# Substitutions in a minibinder against a Planctomycetota phosphohistidine phosphatase

The binder covered a largely hydrophobic surface of a phosphohistidine phosphatase from Planctomycetota, formed by a strand near the C-terminus and the adjoining helices and loops. All structures and binding effects described here were predicted by computation, and none was measured.

Target sequence: MYLYLVRHGIAKSKQEDPEQHLTKTGLQEVRKVAEFIKSADLHVGSIWHSGKARAAQTAKVFSSVMEIEKGLIQRDGLAPNDPIKPVQKEIDRFPKNLMIVGHLPFLSKLASKLLTDDESTEVISFPNSGVVCLECVSAGAWKLAWMINPQLLA

Starting binder, 90 residues: MTDEENLRLKTRVMILAFSLDGLQGLIEKLERMIAEARAAGPSRANRAKVAQLQRIIATNEASKVDKRAKYDEVKPLYDADEAERRRRGL

Structure prediction before any mutation:
């Protein structure tokens, strides 16, 4: 099973936009990452997002370039400071590849928990629009498959 | 090769390169965590932490070796196709 953890694109400040939609630059960067993902021909059972505008916009761009069996799903428990255990349990029972579009520190804690069994120490950096692919090699055993830093894309 | 085949090969080379860079960074962070656990003293908890981190490093080092081998296999094929394209003005 592959798990794709995606940090939302660059968003407006709350002062600029109370709902913090993506900036023009942020949307352009998300689209660039999505085009790379399209060339990699990734398939997922679902894309989950937090429902915050910046995450939903990012997820929608990815959904336009990927084959998704069960579609784009907003779900509770993916907010920046939500506990990771409920989502970790859902991931453990999810029968297909999965993409989660979310926020820091949530994504960092989740990645660290899966990779090292310790959510408290950051081991993976997530830039805006960054993608981290984790592979489940056996029950409870995860490894880093690859990661994309958008600044390294041409 | 075809444009589609070239794009798939380029994408695979890029993903392998990203993987190697990511694994290098992860292993370096894990090594620092080991150094910190050892510096904290020889307690039973610190020794257990070191042993756990060593197993995690071993898993990621094995993955890095595998990715390196695949990169070394694929990169020359892509480079050769790019050289041919340059010779043909593509």
């Amino acid at each position: 099973m592959y798990l794709y953890l995606v940090r939302h694109g660059i968003a407006k400040s709350k002062q600029e936009d109370p709902e913090q939609h993506l900036t023009k630059t942020g949307l352009q960067e998300v689209r660039k990452v999505a085009e790379f993902i399209k060339s990699a021909d990734l398939h997922v059972g679902s894309i989950w997002h937090s429902g915050k505008a910046r995450a939903a916009q990012t997820a929608k761009v990815f959904s336009s370039v990927m084959e998704i069996e069960k579609g784009l799903i907003q779900r509770d428990g993916l907010a920046p400071n939500d506990p990771i255990k409920p989502v970790q349990k859902e991931i453990d029972r999810f029968p297909k590849n999965l993409m989660i579009v979310g926020h820091l520190p949530f994504l960092s804690k989740l990645a660290s928990k899966l990779l090292t069994d310790d959510e408290s120490t950051e081991v993976i950096s997530f830039p805006n629009s960054g993608v981290v692919c984790l592979e489940c090699v056996s029950a409870g055993a995860w490894k880093l498959a690859w990661m994309i830093n958008p600044q390294l894309l041409a | 090769m075809t444009d589609e085949e070239n794009l798939r090969l380029k994408t695979r080379v890029m993903i392998l390169a990203f993987s190697l860079d990511g694994l290098q960074g992860l292993i370096e962070k894990l090594e620092r965590m080991i150094a910190e656990a050892r510096a904290a003293g020889p307690s039973r908890a610190n020794r257990a932490k070191v042993a756990q981190l060593q197993r995690i490093i071993a898993t990621n080092e094995a993955s890095k070796v595998d990715k390196r081998a695949k990169y070394d296999e694929v990169k020359p094929l892509y480079d050769a196709d790019e050289a041919e394209r340059r010779r043909r003005g593509l």

Binder helix 1 ran from target F36, S39 and A40 across the K143–I148 strand to V123. Helix 2 met the target around T116 and along the same strand. Each variant was made from, and compared with, the best design so far, called the working design.

## L7->F + F18->Y

Binder L7 lay against target S39, and F18 sat among target F36, I148, L152 and L153. Following L7->F + F18->Y, predicted binding was reduced. F7 touched target A154 instead, while Y18 hydrogen-bonded to target N149 and left F36 and L153. The new bond may not have repaid the lost hydrophobic packing.

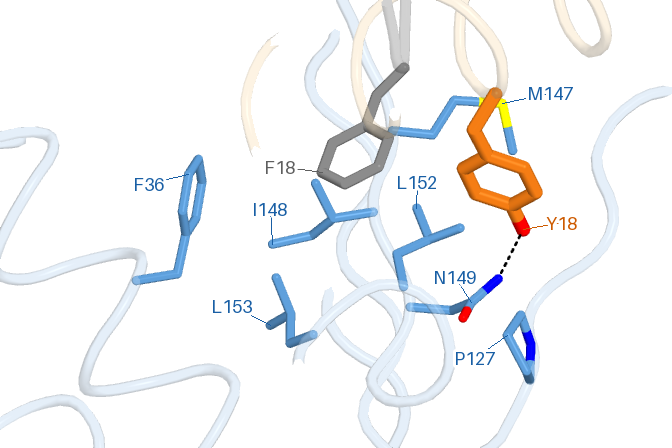
F18->Y near target F36, I148, N149 and L152, with the old side chain gray, the new one orange and target residues blue. These views use one predicted model apiece and draw its polar contacts as dashes; the discussion ignores those that don't recur across predictions.

## L26->N + K67->W

Binder L26 contacted target L115, V123 and L144, and K67 hydrogen-bonded to the target A145 backbone. In the model, these substitutions rendered the binder far less sticky toward the target. No reliable bound arrangement emerged. Asparagine plausibly suited the nonpolar patch poorly, although the bulky tryptophan may have contributed.

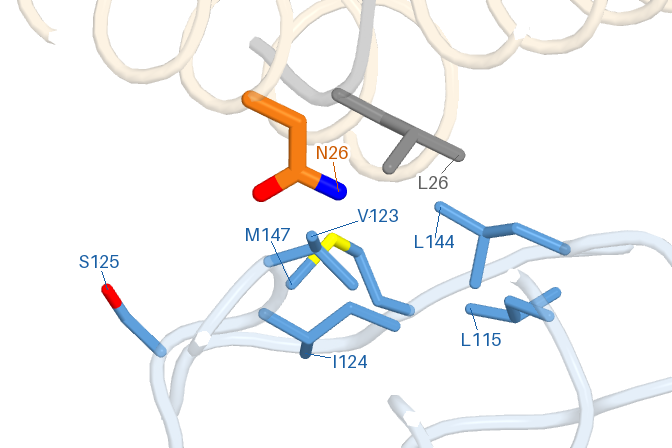
L26->N beside target L115, V123 and L144.

## L26->E + K29->L

Binder L26 and K29 both rested on target V123. Predicted engagement of the target by this variant waned sharply. The binder could not be placed with confidence, perhaps because burying a carboxylate among hydrophobic side chains is costly.

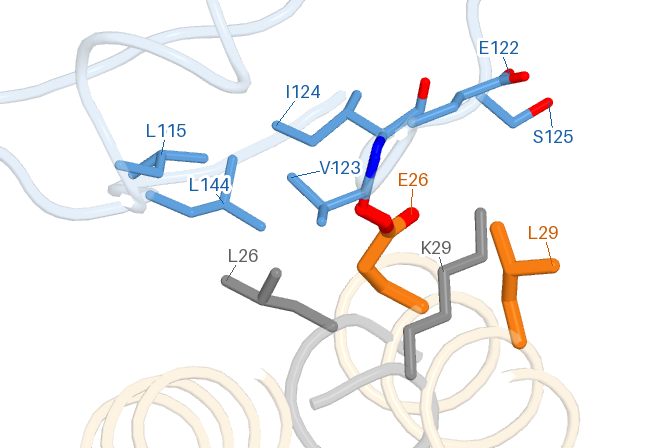
L26->E + K29->L with target L115, V123 and L144.

## K29->E + K67->Y

Binder K29 touched target V123, while K67 bonded to the target A145 backbone. Under K29->E + K67->Y, computed affinity moved steeply downward. Both replacements kept those interactions, and binder S63 gained a hydrogen bond to target K143, so the contacts did not explain the loss.

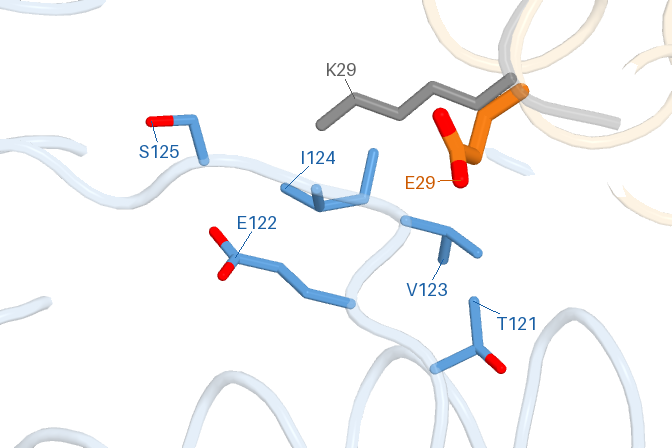
K29->E near target E122 and V123.

## L7->H + M14->L

Binder L7 and M14 contacted target S39 and F36, respectively. Relative to the working design, this pair greatly weakened the predicted association. H7 and L14 instead met target A154 and L152. Leaving the helix bearing target F36 may have outweighed new contacts with target K143 and L144.

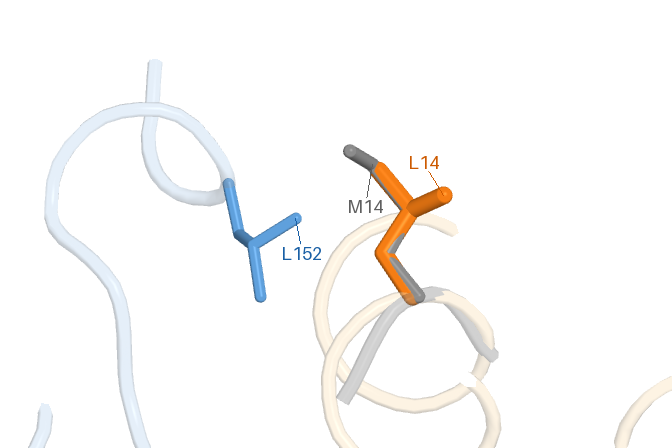
M14->L beside target L152, with the old binder laid onto the new pose.

## L26->G + N60->R

Binder L26 covered target L115, V123 and L144, whereas N60 only grazed target K143 and L144. Following L26->G + N60->R, predicted binding was greatly reduced. The model yielded no dependable complex. Glycine removed a nonpolar side chain and may have loosened the helix, though its effect was not separated from that of arginine.

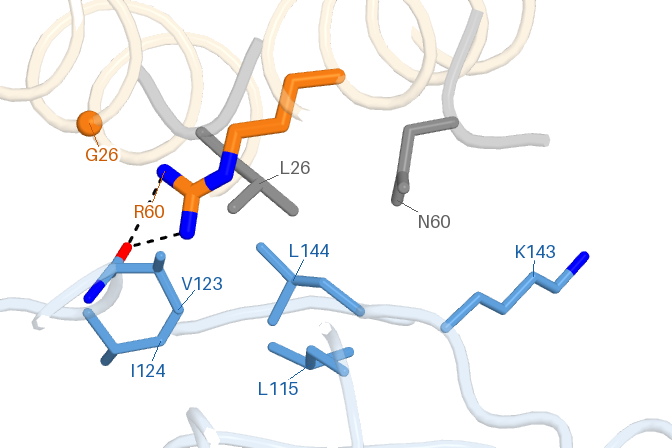
L26->G + N60->R with target V123, K143 and L144.

## F18->D + S19->Y

Binder F18 occupied the hydrophobic cluster around target I148, while S19 touched target W146 and hydrogen-bonded to the A145 backbone. These substitutions left the modelled binder far less sticky toward the target. Its placement was uncertain. Charge in the cluster and crowding against the strand were both plausible causes.

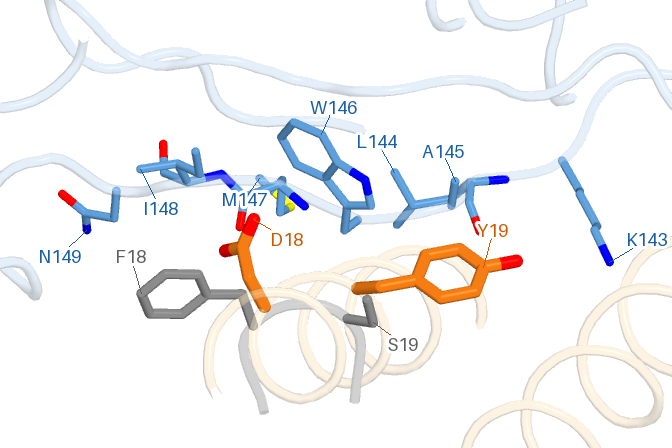
F18->D + S19->Y near target A145, W146 and I148, with the variant laid onto the earlier design's pose.

## G22->A + D66->E

Binder G22 made only marginal contact with target L144 and M147, and D66 had no consistent target partner. Predicted engagement by this variant intensified. A22 packed against target M147, while E66 still lacked a steady contact. The added methyl may have filled a small gap and steadied helix 1, although neither substitution was tested alone. Both were carried forward into the working design.

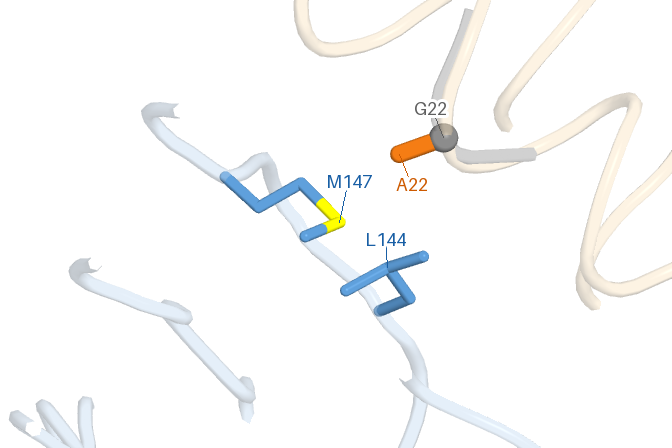
G22->A beside target L144 and M147.

## F18->I + L23->F

Binder F18 contacted target F36, I148, L152 and L153, and L23 leaned on target L144. Under F18->I + L23->F, expected affinity fell steeply. No bound position could be trusted. Both replacements were hydrophobic, suggesting that shape also mattered at one or both sites.

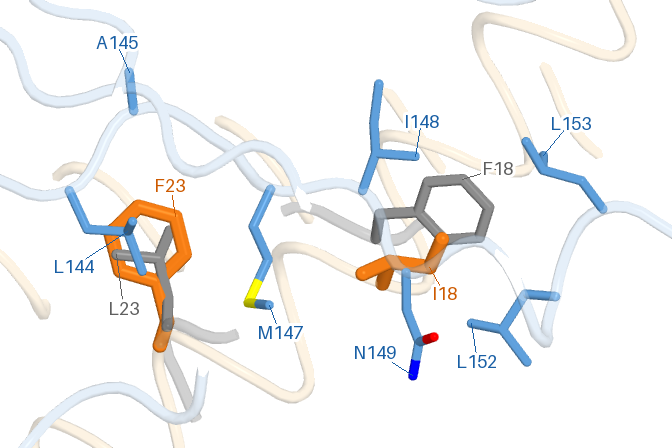
F18->I + L23->F with target L144, I148 and L152.

## L23->D + Q52->F

Binder L23 contacted target L144, and Q52 brushed target T116 and D117. Relative to the working design, this pair greatly weakened the computed association. F52 settled onto target T116 and D117, but D23 nearly lost target L144, and binder S19 lost its bond to the target backbone. A short, charged side chain beside leucine probably cost more than the ring returned.

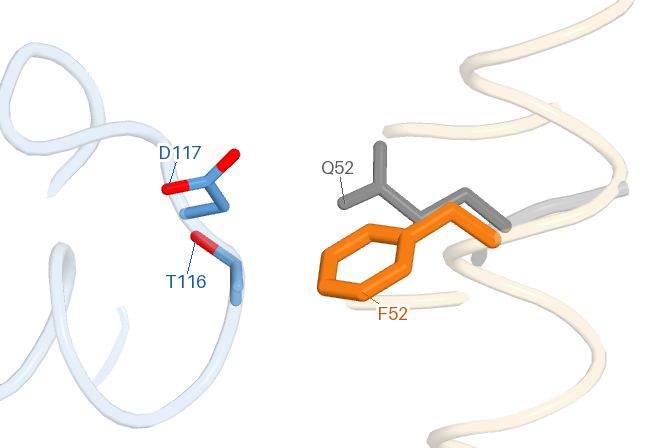
Q52->F beside target T116 and D117.

## S19->A + Q52->H

Binder S19 touched target W146 and bonded to the A145 backbone, while Q52 scarcely reached target T116 and D117. Following S19->A + Q52->H, predicted binding was enhanced. A19 stayed against target W146 without the hydrogen bond, and H52 bonded to the target T116 backbone. The salt bridge from binder K49 to target D118 disappeared. Alanine's preference for helices, the histidine bond or both may have outweighed these losses. Both substitutions joined the working design.

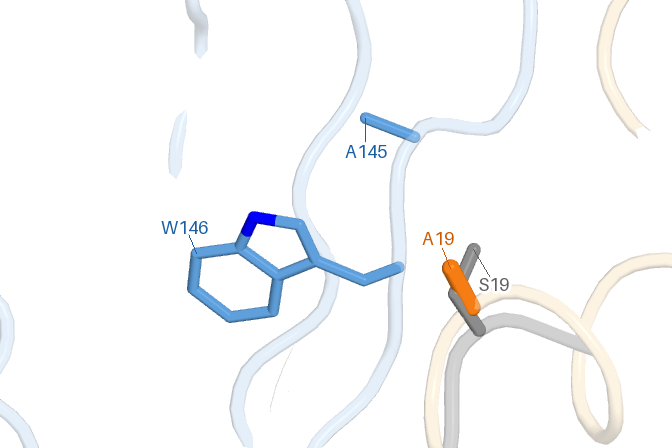
S19->A beside target A145 and W146.

## L23->H + N60->D

In the updated working design, binder L23 touched target L144 and N60 hydrogen-bonded to that residue's backbone. These substitutions rendered the binder about as sticky as before in the model, and were not kept. H23 preserved the packing, while D60 lost the bond. A bond regained between binder K67 and the target A145 backbone may have compensated.

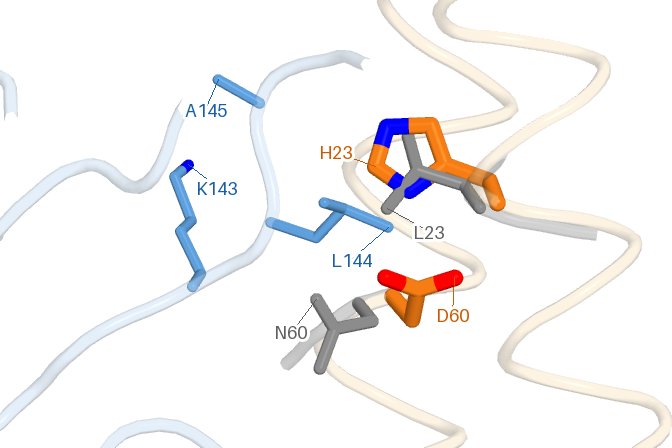
L23->H + N60->D with target K143, L144 and A145.

## I15->V + A22->W

Binder I15 lay against target F36 and W146, and A22 against target L144 and M147. Predicted engagement by this variant waned severely. No convincing complex was obtained. Tryptophan probably overfilled a space that accommodated alanine, and the shorter valine may also have given up packing.

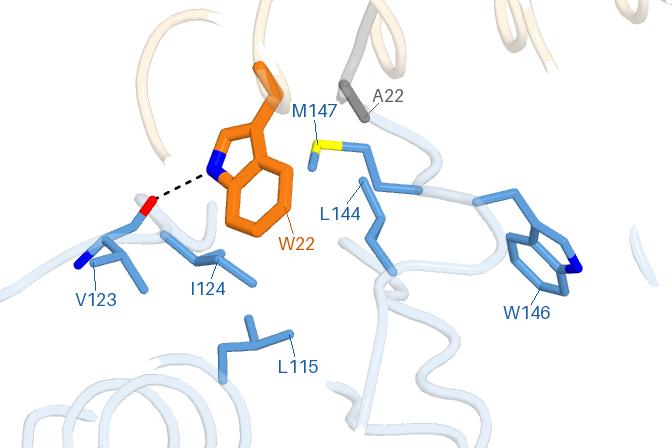
A22->W among target L144, W146 and M147.

## A19->S + L23->F

Binder A19 contacted target W146, and L23 contacted target L144. Under A19->S + L23->F, modelled affinity moved far downward. Both contacts survived, but binder L7, T11 and A22 parted from target S39, A40 and L144, respectively. The larger ring may have disturbed the seating of helix 1, while serine did not recover its earlier hydrogen bond.

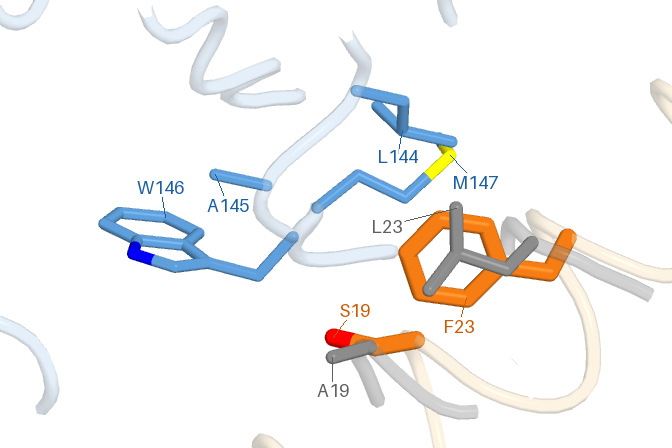
A19->S + L23->F with target L144, A145 and W146.

## T11->H + I56->E

Binder T11 fitted against target F36, S39 and A40, hydrogen-bonding to S39, and I56 touched target T116. Relative to the working design, this pair greatly weakened the predicted association. H11 kept the bond but lost target A40, and E56 moved to target L115. Despite new contacts farther along helix 1, binder F18 lost target I148 and A22 lost target L144, suggesting a poorer fit along the strand.

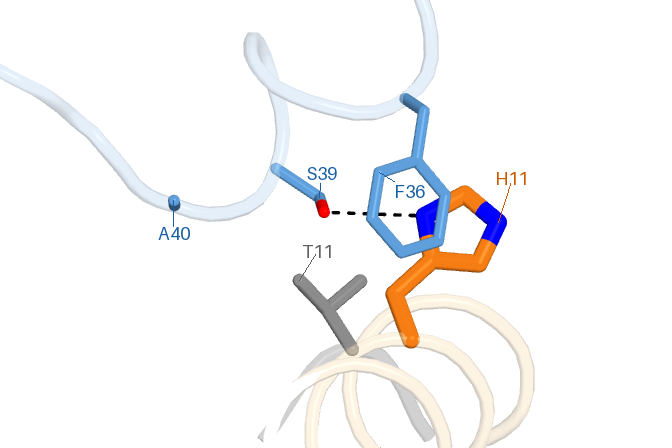
T11->H beside target F36, S39 and A40.

## F18->L + L23->R

Binder F18 spanned target F36, I148, L152 and L153, and L23 met target L144. Following F18->L + L23->R, computed binding was reduced. L18 reached only target F36, and binder A19 lost target W146. R23 hydrogen-bonded to the backbone of target L144 and A145, which apparently did not offset the lost packing.

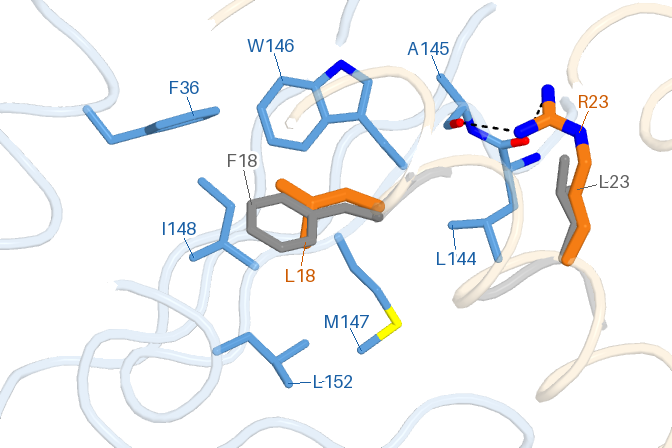
F18->L + L23->R with target F36, L144, A145 and I148.

## M14->Y + A19->Y

Binder M14 rested on target F36, and A19 on target W146. The tyrosines rendered the binder much less sticky in the prediction. Y19 spread over target L144–W146 and bonded to the L144 backbone, while Y14 merely skimmed target L152. The binder shifted, taking L7 and T11 off target S39, probably to accommodate the added bulk.

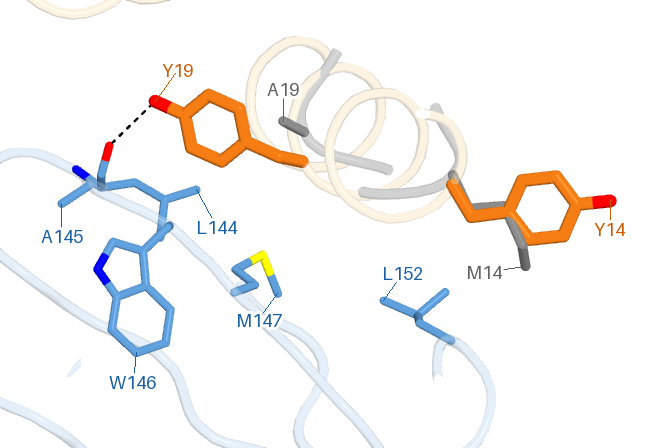
M14->Y + A19->Y near target L144, W146 and L152, with the old binder laid onto the new pose.

## M33->Y + N60->Q

Binder M33 contacted target T121 and V123, and N60 bonded to the target L144 backbone. Predicted engagement by this variant persisted essentially unchanged, and the working design was retained. Y33 exchanged target V123 for E122, bonding to its backbone, while Q60 kept the L144 bond and touched target K143. These sites appeared to tolerate larger side chains without net benefit.

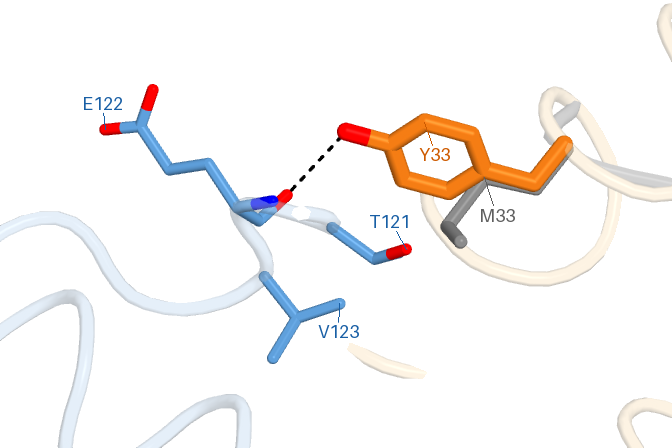
M33->Y beside target T121, E122 and V123.

## G22->A + D66->E + S19->A + Q52->H

The best design overall combined these substitutions. It was predicted to bind far better than the starting binder, with a confidently modelled interface.

Final binder: MTDEENLRLKTRVMILAFALDALQGLIEKLERMIAEARAAGPSRANRAKVAHLQRIIATNEASKVEKRAKYDEVKPLYDADEAERRRRGL

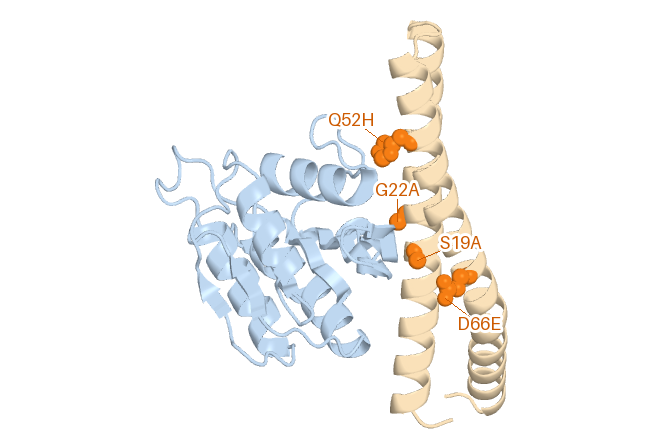
The whole final complex, with the target pale blue, the binder pale orange and side chains that differ from the start as orange spheres.

## What the target favored in a binder

The predictions favored a closely fitted, mostly nonpolar face on helix 1, although paired substitutions left each position's role an inference. Binder F18 supplied an aromatic ring to target F36, I148, L152 and L153, supported by hydrophobic M14 and I15. Binder L26 supplied an aliphatic side chain to target V123 and L144. Small residues suited the close approaches: threonine at binder position 11 beside target S39, and alanine at 19 and 22 against target W146, L144 and M147.

On helix 2, the favored design used polar H52 and N60 to hydrogen-bond to the target backbone, with nonpolar I56 against target T116. Binder positions 33 and 60 tolerated change, and position 23 accepted histidine in place of leucine in the pairing tested.

The predictions disfavored variants that replaced binder F18, put polar residues or glycine at 26, placed large rings at 19 or 22, or introduced aspartate or phenylalanine at 23. They generally favored preserving the hydrophobic fit over gaining hydrogen bonds at its expense.